# Side-chain changes in a minibinder against a plant metal-dependent protein hydrolase

The surface covered by the binder combined exposed aromatic side chains with a patch of charged and polar ones, spread over helices, strands and loops. It belonged to a metal-dependent protein hydrolase from flowering plants (Magnoliopsida), possibly a single domain of that protein. The binder had 73 residues and three helices, the second supplying much of the interface.

Target sequence: MAFFNSQSVRFHARSWLPARSIVMECIAERFDIDPSGEIMVLKRFCPWKLHLFELEAELKVEPLIKYVLYGDERGKQWRVQAVAASPDSFESRKPLPAQWRGLRDDELSKETRISGCVFVHMSGFIGGNQTYEGALVMARTALKM

Starting binder: NRREEALERMKEMMEKMMEEVLEDRKDDDDPDWIPEAFEEMFDTVFYLIMVKGRSEEEVKALLRKFVAFLMKR

In silico complex, binder last:
Amino acid sequence: MAFFNSQSVRFHARSWLPARSIVMECIAERFDIDPSGEIMVLKRFCPWKLHLFELEAELKVEPLIKYVLYGDERGKQWRVQAVAASPDSFESRKPLPAQWRGLRDDELSKETRISGCVFVHMSGFIGGNQTYEGALVMARTALKM
Amino acid sequence: NRREEALERMKEMMEKMMEEVLEDRKDDDDPDWIPEAFEEMFDTVFYLIMVKGRSEEEVKALLRKFVAFLMKR
Repeated sequence: MAFFNSQSVRFHARSWLPARSIVMECIAERFDIDPSGEIMVLKRFCPWKLHLFELEAELKVEPLIKYVLYGDERGKQWRVQAVAASPDSFESRKPLPAQWRGLRDDELSKETRISGCVFVHMSGFIGGNQTYEGALVMARTALKM
Repeated sequence: NRREEALERMKEMMEKMMEEVLEDRKDDDDPDWIPEAFEEMFDTVFYLIMVKGRSEEEVKALLRKFVAFLMKR
């Protein structure tokens, strides 16, 4: 059983370099997403994470990006992922709020007062909303908390 | 080559680990974040093996910590 239908070692090798350019564009546009510059929207699914750390250091991004938003593979929902403190760490720079963690669906939407919430992981590293707009509100709210 | 063979072994291990996490979360309504998280972790594994030349032992240790992290309740 393979979780990568069309993905292989060669597929990843060929996709790595184009992903850097995608992430650079997304970083450059971060202030269009939110005035803080702390939220990035990934416009195309790609291996973005290690490029983000590298590019933040090279471009001297300040403040560091806290949340990355992207559509899931089905294109039906949106994810809010809290960026890890470092490439070797699972701890988030700013995890999603403790008050949201472990909640899902209607309970989460009630707690956040944001429509369409799907879940927030117990560690706060990732959450979901049915829409881009809802995911963006989740990220903006999390920044203030 | 040797690094490609190592990467394929780690991919197979990750597939089994993903099945374990999915089984742990089988009652969840939306398990799709799990494959997504594993695809992201594979990018790191690819980099560590193919670019940095890290050992399989180092990568396995990282993967065990990753699975434990994902299974937090």

All structures were computed, and the consequences of each change were deduced from how favorably the modelled interface was rated, without any measurement. Each round altered the working design, the best one found up to that point. Changes always refer to binder residues.

## Round 1: E4K and L70M

E4, in helix 1, had no lasting contact with the target. L70, in helix 3, rested on target F125 and hydrogen-bonded through its backbone to target H121. The pair was predicted to impair binding and was dropped. K4 stayed clear of the target, while M70 only grazed H121. Flexible methionine may have seated the helix less well, although the changes were not separated.

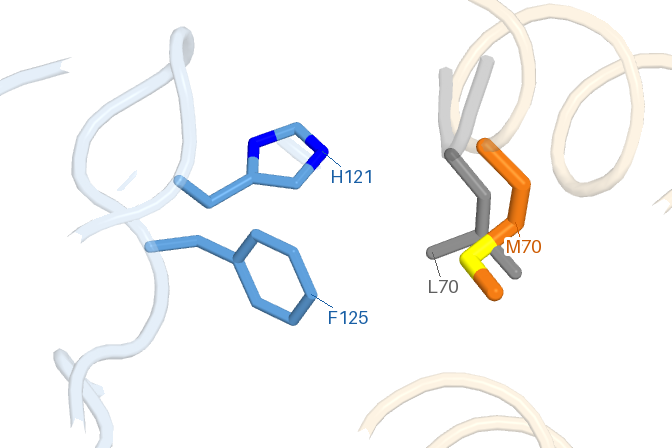
L70M beside target H121 and F125, with the old side chain gray, the new one orange and target residues blue. In every panel, a dashed line is a polar contact in that particular model; the text goes by what most predictions agree on, which may be fewer bonds.

## Round 2: D32K and E40N

In helix 2, D32 formed a salt bridge with target R74 while lying near the like-charged D72. E40 hydrogen-bonded to target W48, Y70 and Q81. Computed binding went down, and the working design stood. Both replacements made only marginal contact. Lysine could not pair with arginine, and asparagine was probably too short for glutamate's partners; either could account for the loss.

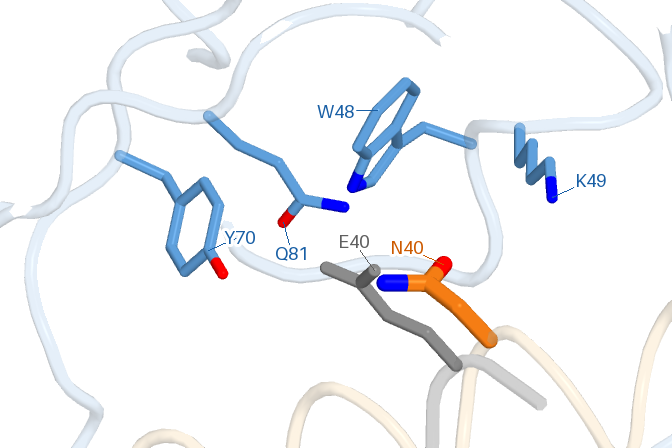
E40N with target W48, K49, Y70 and Q81.

## Round 3: E36V and E40K

E36, also in helix 2, paired with target R79 close to the acidic D72, and E40 held its hydrogen bonds to target W48, Y70 and Q81. Replacing both was expected to reduce affinity sharply, so neither change was kept. The binder could no longer be placed reliably. Lysine cannot accept hydrogen bonds as a carboxylate does, a plausible cause, though valine may have contributed.

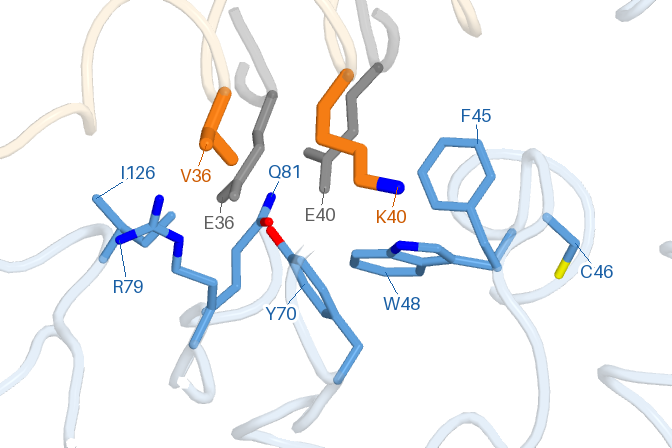
E40K and E36V among target residues including W48, Y70, R79 and Q81.

## Round 4: K11E and R73L

K11, in helix 1, lay against target F4, and the C-terminal R73 brushed target M122. This variant was predicted to impair binding and was set aside. L73 settled against target H121, M122 and S123, but E11 scarcely reached F4, and binder M14 and E15 lost target F3. A loosened helix 1 may have contributed, though the tail change could also have been costly.

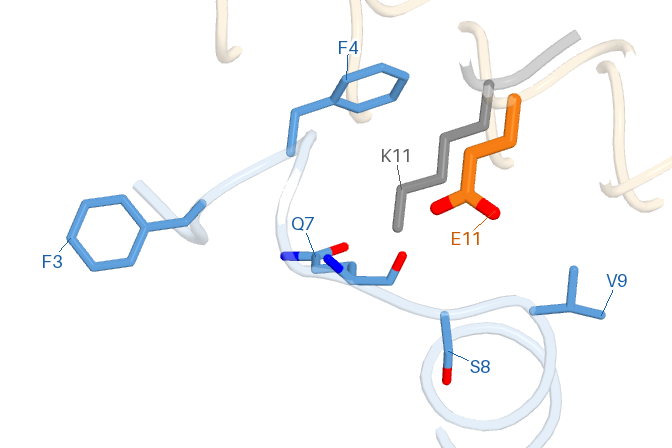
K11E near target F3, F4, Q7, S8 and V9.

## Round 5: V51K

V51, in helix 2, made no steady contact with the target. With lysine there, computed binding went up, and the variant became the working design. K51 had no steady partner either, so the contacts did not explain the gain.

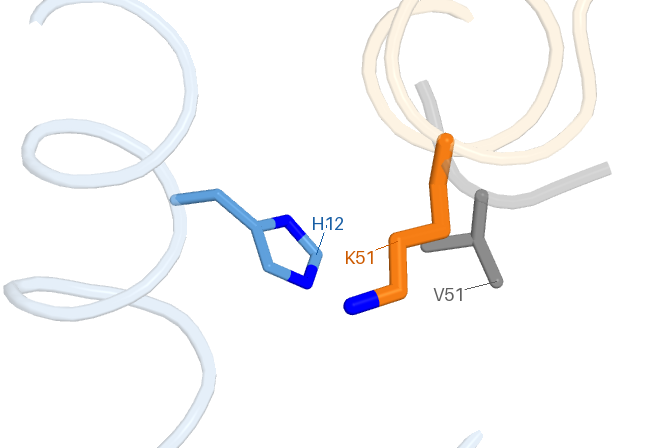
V51K with target H12.

## Round 6: F69P and R73D

F69, in helix 3, nestled against target F90, S123 and F125, while R73 lightly touched target M122. The prediction was a severe impairment of binding, and both changes were discarded. No dependable binding arrangement emerged. Proline removes the aromatic ring and tends to break helices, making it a likely cause, but the aspartate's share was unknown.

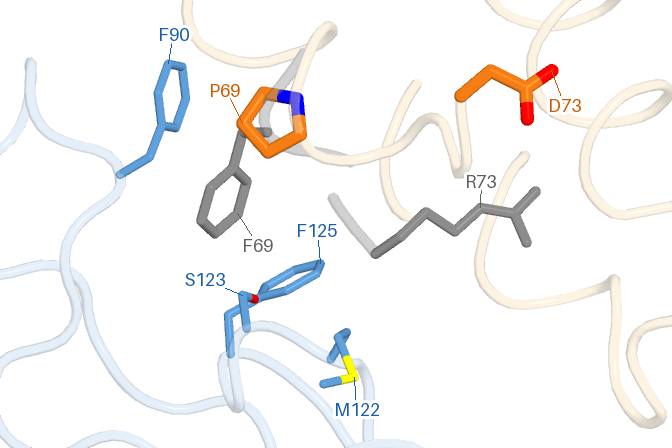
F69P and R73D laid onto the earlier design's pose, with target F90, M122, S123 and F125.

## Round 7: Y47H and R73W

Y47, in helix 2, leaned on target W16 and L50; R73 sat at the edge of target M122. Computed binding fell steeply, leaving the working design unchanged. The position of the binder again became uncertain. Smaller, more polar histidine may have covered the hydrophobic patch poorly, or tryptophan may have burdened the tail.

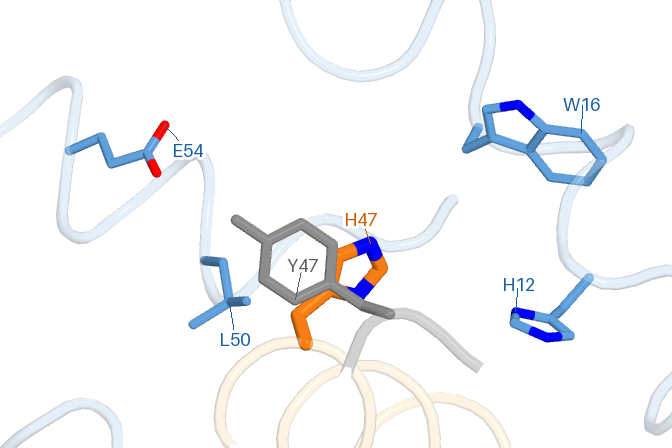
Y47H with target H12, W16, L50 and E54.

## Round 8: D30S and K51Y

D30, in the loop before helix 2, formed a salt bridge with target R79 and touched target V118. K51 had no regular partner. The combination was expected to reduce affinity and was not retained. Neither new residue engaged the target. Losing the salt bridge was one plausible cost, and giving up the previously favorable lysine was another.

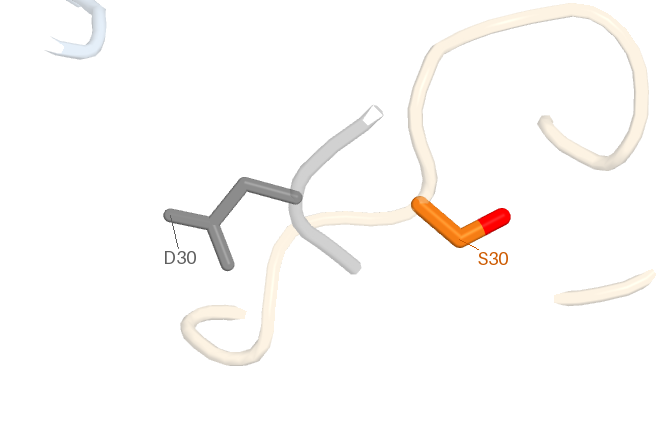
D30S with the old binder laid onto the new pose, where no target residue was close enough to draw.

## Round 9: K11F

In the current working design, K11 had no persistent target contact. Phenylalanine at this position was predicted to impair binding, so lysine stayed. F11 reached target V9, but the binder shifted, gaining contacts along helix 2 and losing the one between its K65 and target F90. The ring may have drawn the binder into a less favorable placement.

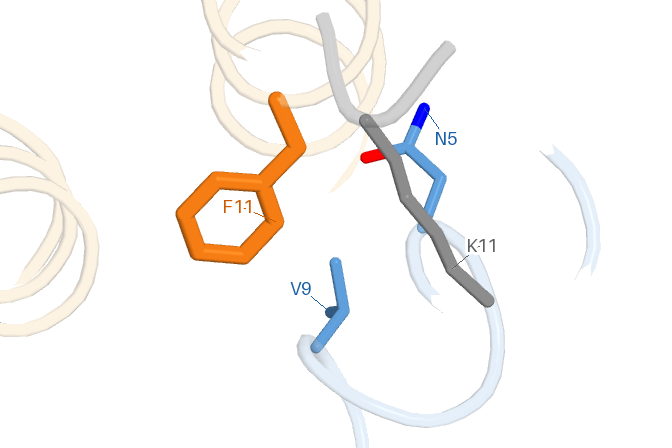
K11F beside target N5 and V9.

## Round 10: W33E

W33, early in helix 2, lay among target F119, H121, F125 and I126. On its replacement, computed binding dropped heavily, and the change was rejected. E33 still touched F119 and even hydrogen-bonded to H121, but lost F125 and I126. This largely hydrophobic site apparently needed a broad ring, for which a hydrogen bond from a charged group was poor compensation.

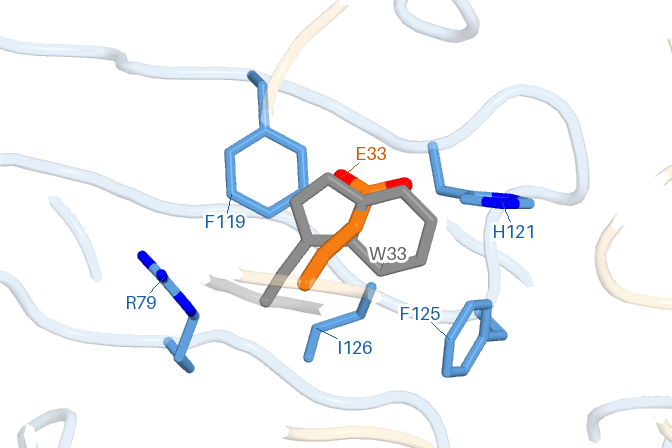
W33E with target R79, F119, H121, F125 and I126.

## Round 11: R73F

R73, which only skimmed target M122, was now changed alone. Phenylalanine was expected to reduce affinity, and arginine was retained. F73 lay against target H121, M122 and S123, much as leucine had. The added contact did not explain the decline, though every replacement tried here was consistent with a preference for arginine at the exposed chain end.

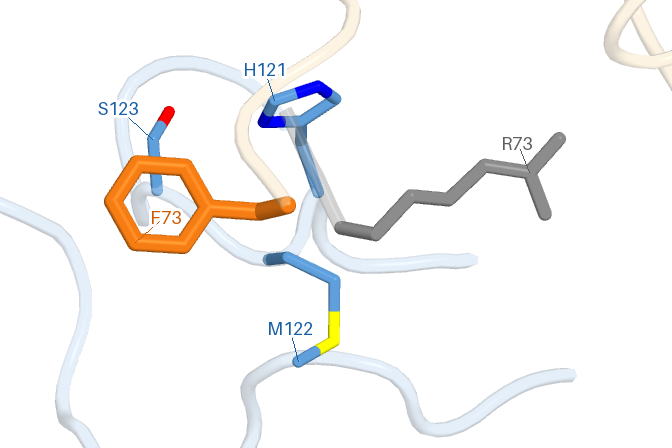
R73F against target H121, M122 and S123.

## Round 12: D43Y and Y47W

One turn apart in helix 2, D43 touched target P47, and Y47 contacted target W16 and L50. Together the changes were predicted to improve binding, and both entered the working design. Y43 spread across target H12, W16 and P47 and hydrogen-bonded to the H12 backbone. W47 kept L50 and reached target P87, while binder L7 and E8 gained contact with target V9. The larger rings probably covered this ring-rich surface more fully, although neither could be credited alone.

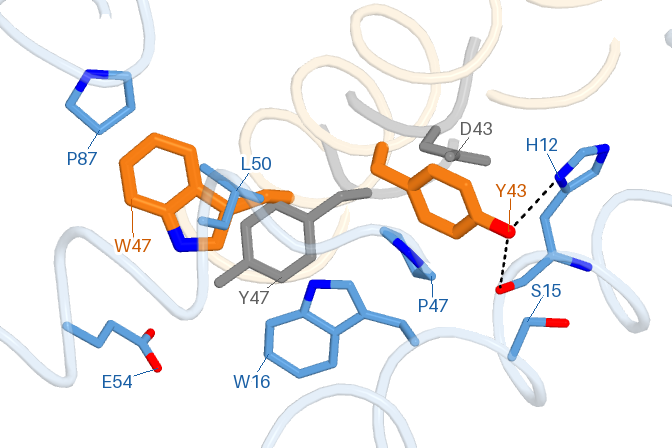
D43Y and Y47W among target residues including H12, W16, P47, L50 and P87.

## Round 13: L70Y

L70 still rested on target F125, its backbone bonded to target H121. Computed binding went down with tyrosine, which was not carried forward. The new residue preserved both interactions, and also touched target F90 and hydrogen-bonded to its backbone. However, binder W33 lost target I126 and D30 lost target V118. Together with the methionine variant, this suggested that leucine's compact shape fitted best.

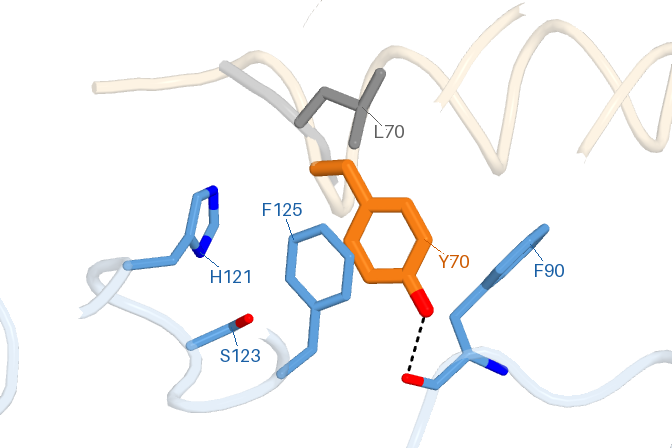
L70Y with target F90, H121, S123 and F125.

## Round 14: L7W

L7, in helix 1, contacted target V9. Tryptophan left predicted binding essentially unchanged, so leucine remained. W7 found no stable partner and binder E8 lost V9, while binder R54 gained a salt bridge with target D88. The V9 contact was perhaps dispensable, or its loss was offset elsewhere.

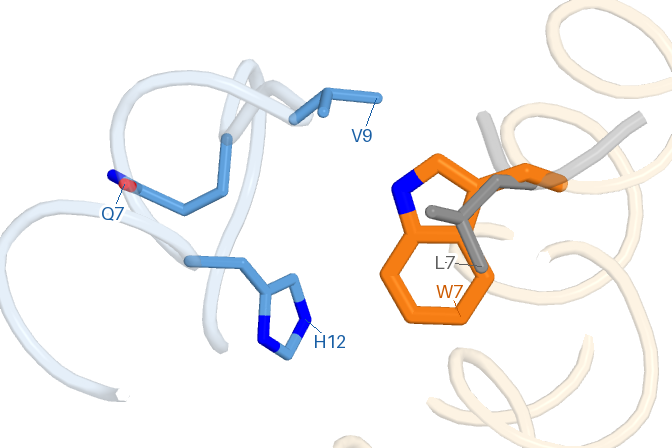
L7W near target Q7, V9 and H12.

## Round 15: E36Q

E36 formed a salt bridge with target R79. Its neutral counterpart was expected to leave affinity about the same and was not adopted. Q36 lay against target E73, and binder D32 took up a salt bridge with R79. A neighboring acid thus seemed able to stand in, which pointed tentatively to E40K as the larger problem in round 3.

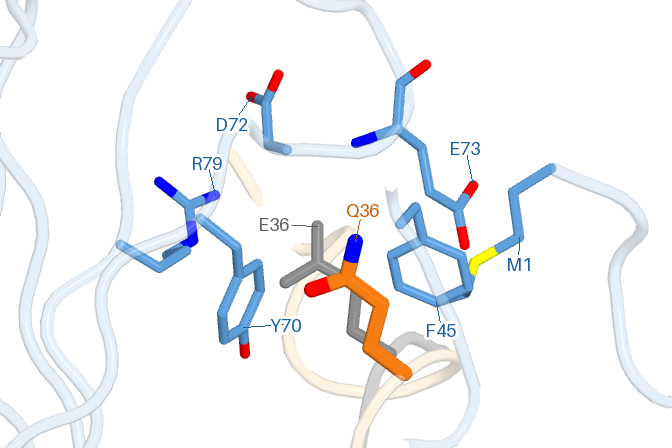
E36Q among target residues including D72, E73 and R79.

## Round 16: M41Q and L62F

M41 in helix 2 and L62 in helix 3 both pressed against target F90. Changing them together was predicted to impair binding greatly, and the original residues stayed. The complex had no trustworthy arrangement. Glutamine may have made the pocket around F90 too polar, or phenylalanine may have crowded it.

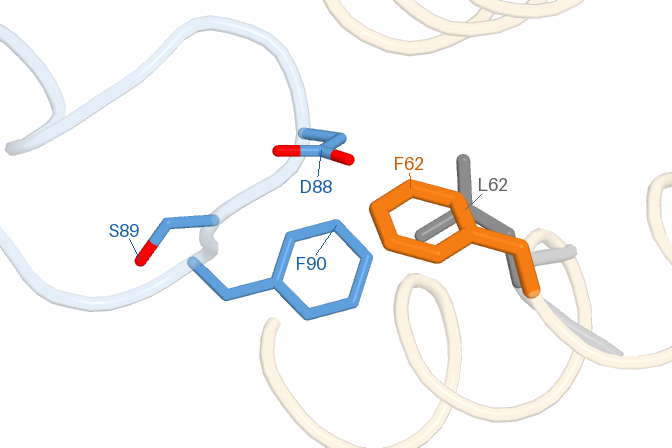
L62F laid onto the earlier design's pose, with target D88, S89 and F90.

## Round 17: D30E

D30 now hydrogen-bonded to target Q77, besides pairing with target R79 and touching V118. Lengthening it lowered computed binding, and aspartate was kept. E30 lost these partners and merely brushed target R104. Since serine had also failed to hold them, the site appeared to require both the charge and the short reach of aspartate.

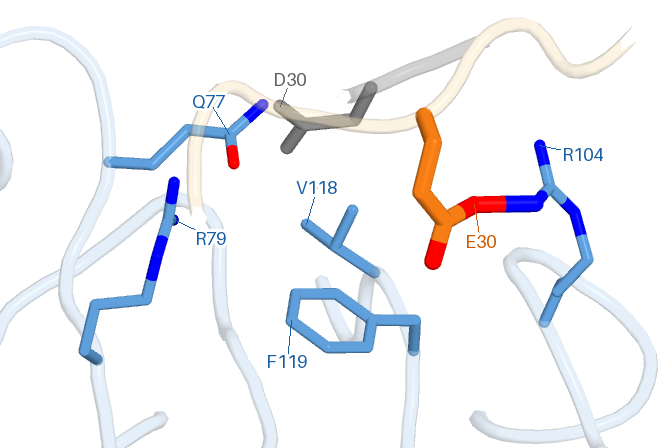
D30E with target Q77, R79, R104, V118 and F119.

## Round 18: M50Y and K72L

M50, in helix 2, had no sustained target contact, and K72, in the tail, made only glancing contact with target H121, M122 and S123. The pair was expected to enhance affinity and joined the working design. Y50 remained off the interface, whereas L72 settled onto M122. Leucine plausibly suited that nonpolar side chain better than lysine, but an indirect contribution from tyrosine could not be excluded.

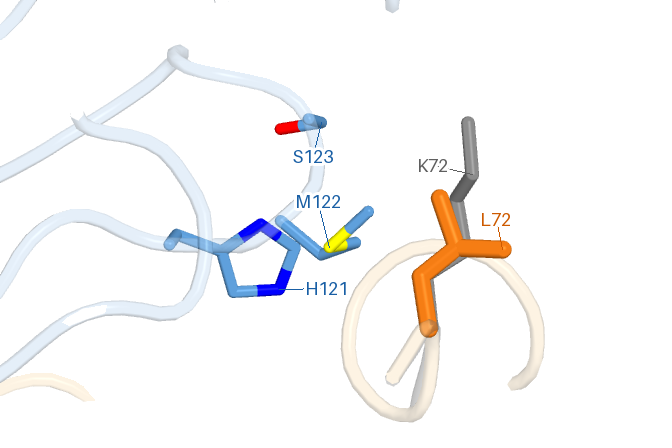
K72L beside target H121, M122 and S123.

## The resulting design

The best design overall carried D43Y, Y47W, M50Y, V51K and K72L. It was predicted to bind far better than the starting design, and its interface was modelled with confidence.

Final binder: NRREEALERMKEMMEKMMEEVLEDRKDDDDPDWIPEAFEEMFYTVFWLIYKKGRSEEEVKALLRKFVAFLMLR

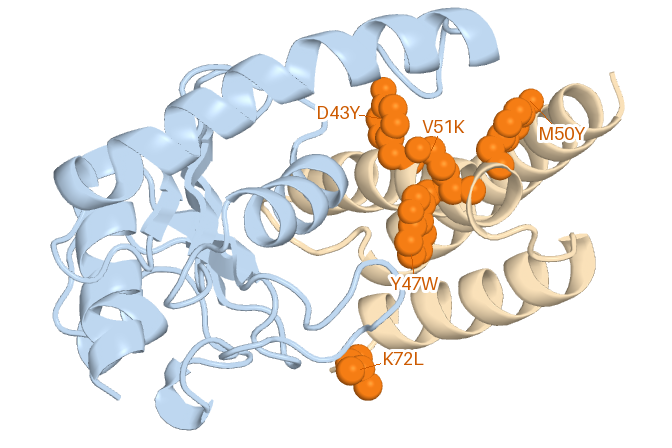
The whole final complex, with the target pale blue, the binder pale orange and side chains that differ from the start as orange spheres.

## What this target wants from a binder

The predictions favored hydrophobic coverage of the target's exposed rings. The clearest case was binder W33, against target F119, H121, F125 and I126. Binder M41, L62 and F69 gathered around target F90, with leucine preferred at position 70 beside target F125. Large aromatics at binder positions 43 and 47 suited the surface spanning target H12, W16, P47, L50 and P87, and leucine at 72 suited target M122. Apart from W33 and L70, this evidence came from paired changes.

On the polar patch, the predictions favored a short acid at binder position 30 for target Q77 and R79 and, less certainly, glutamate at 40 for target W48 and Q81. Position 36 tolerated glutamine. Lysine was preferred at 11 and 51 and arginine at 73, for reasons the contacts left unclear.

The modelled results argued against placing charge at binder position 33, reversing it at 40, lengthening the acid at 30, putting proline in helix 3 or disturbing the pocket around target F90. They also discouraged adding bulk merely to gain contact: aromatics at binder positions 11, 70 and 73 all touched more of the target, yet computed binding went down.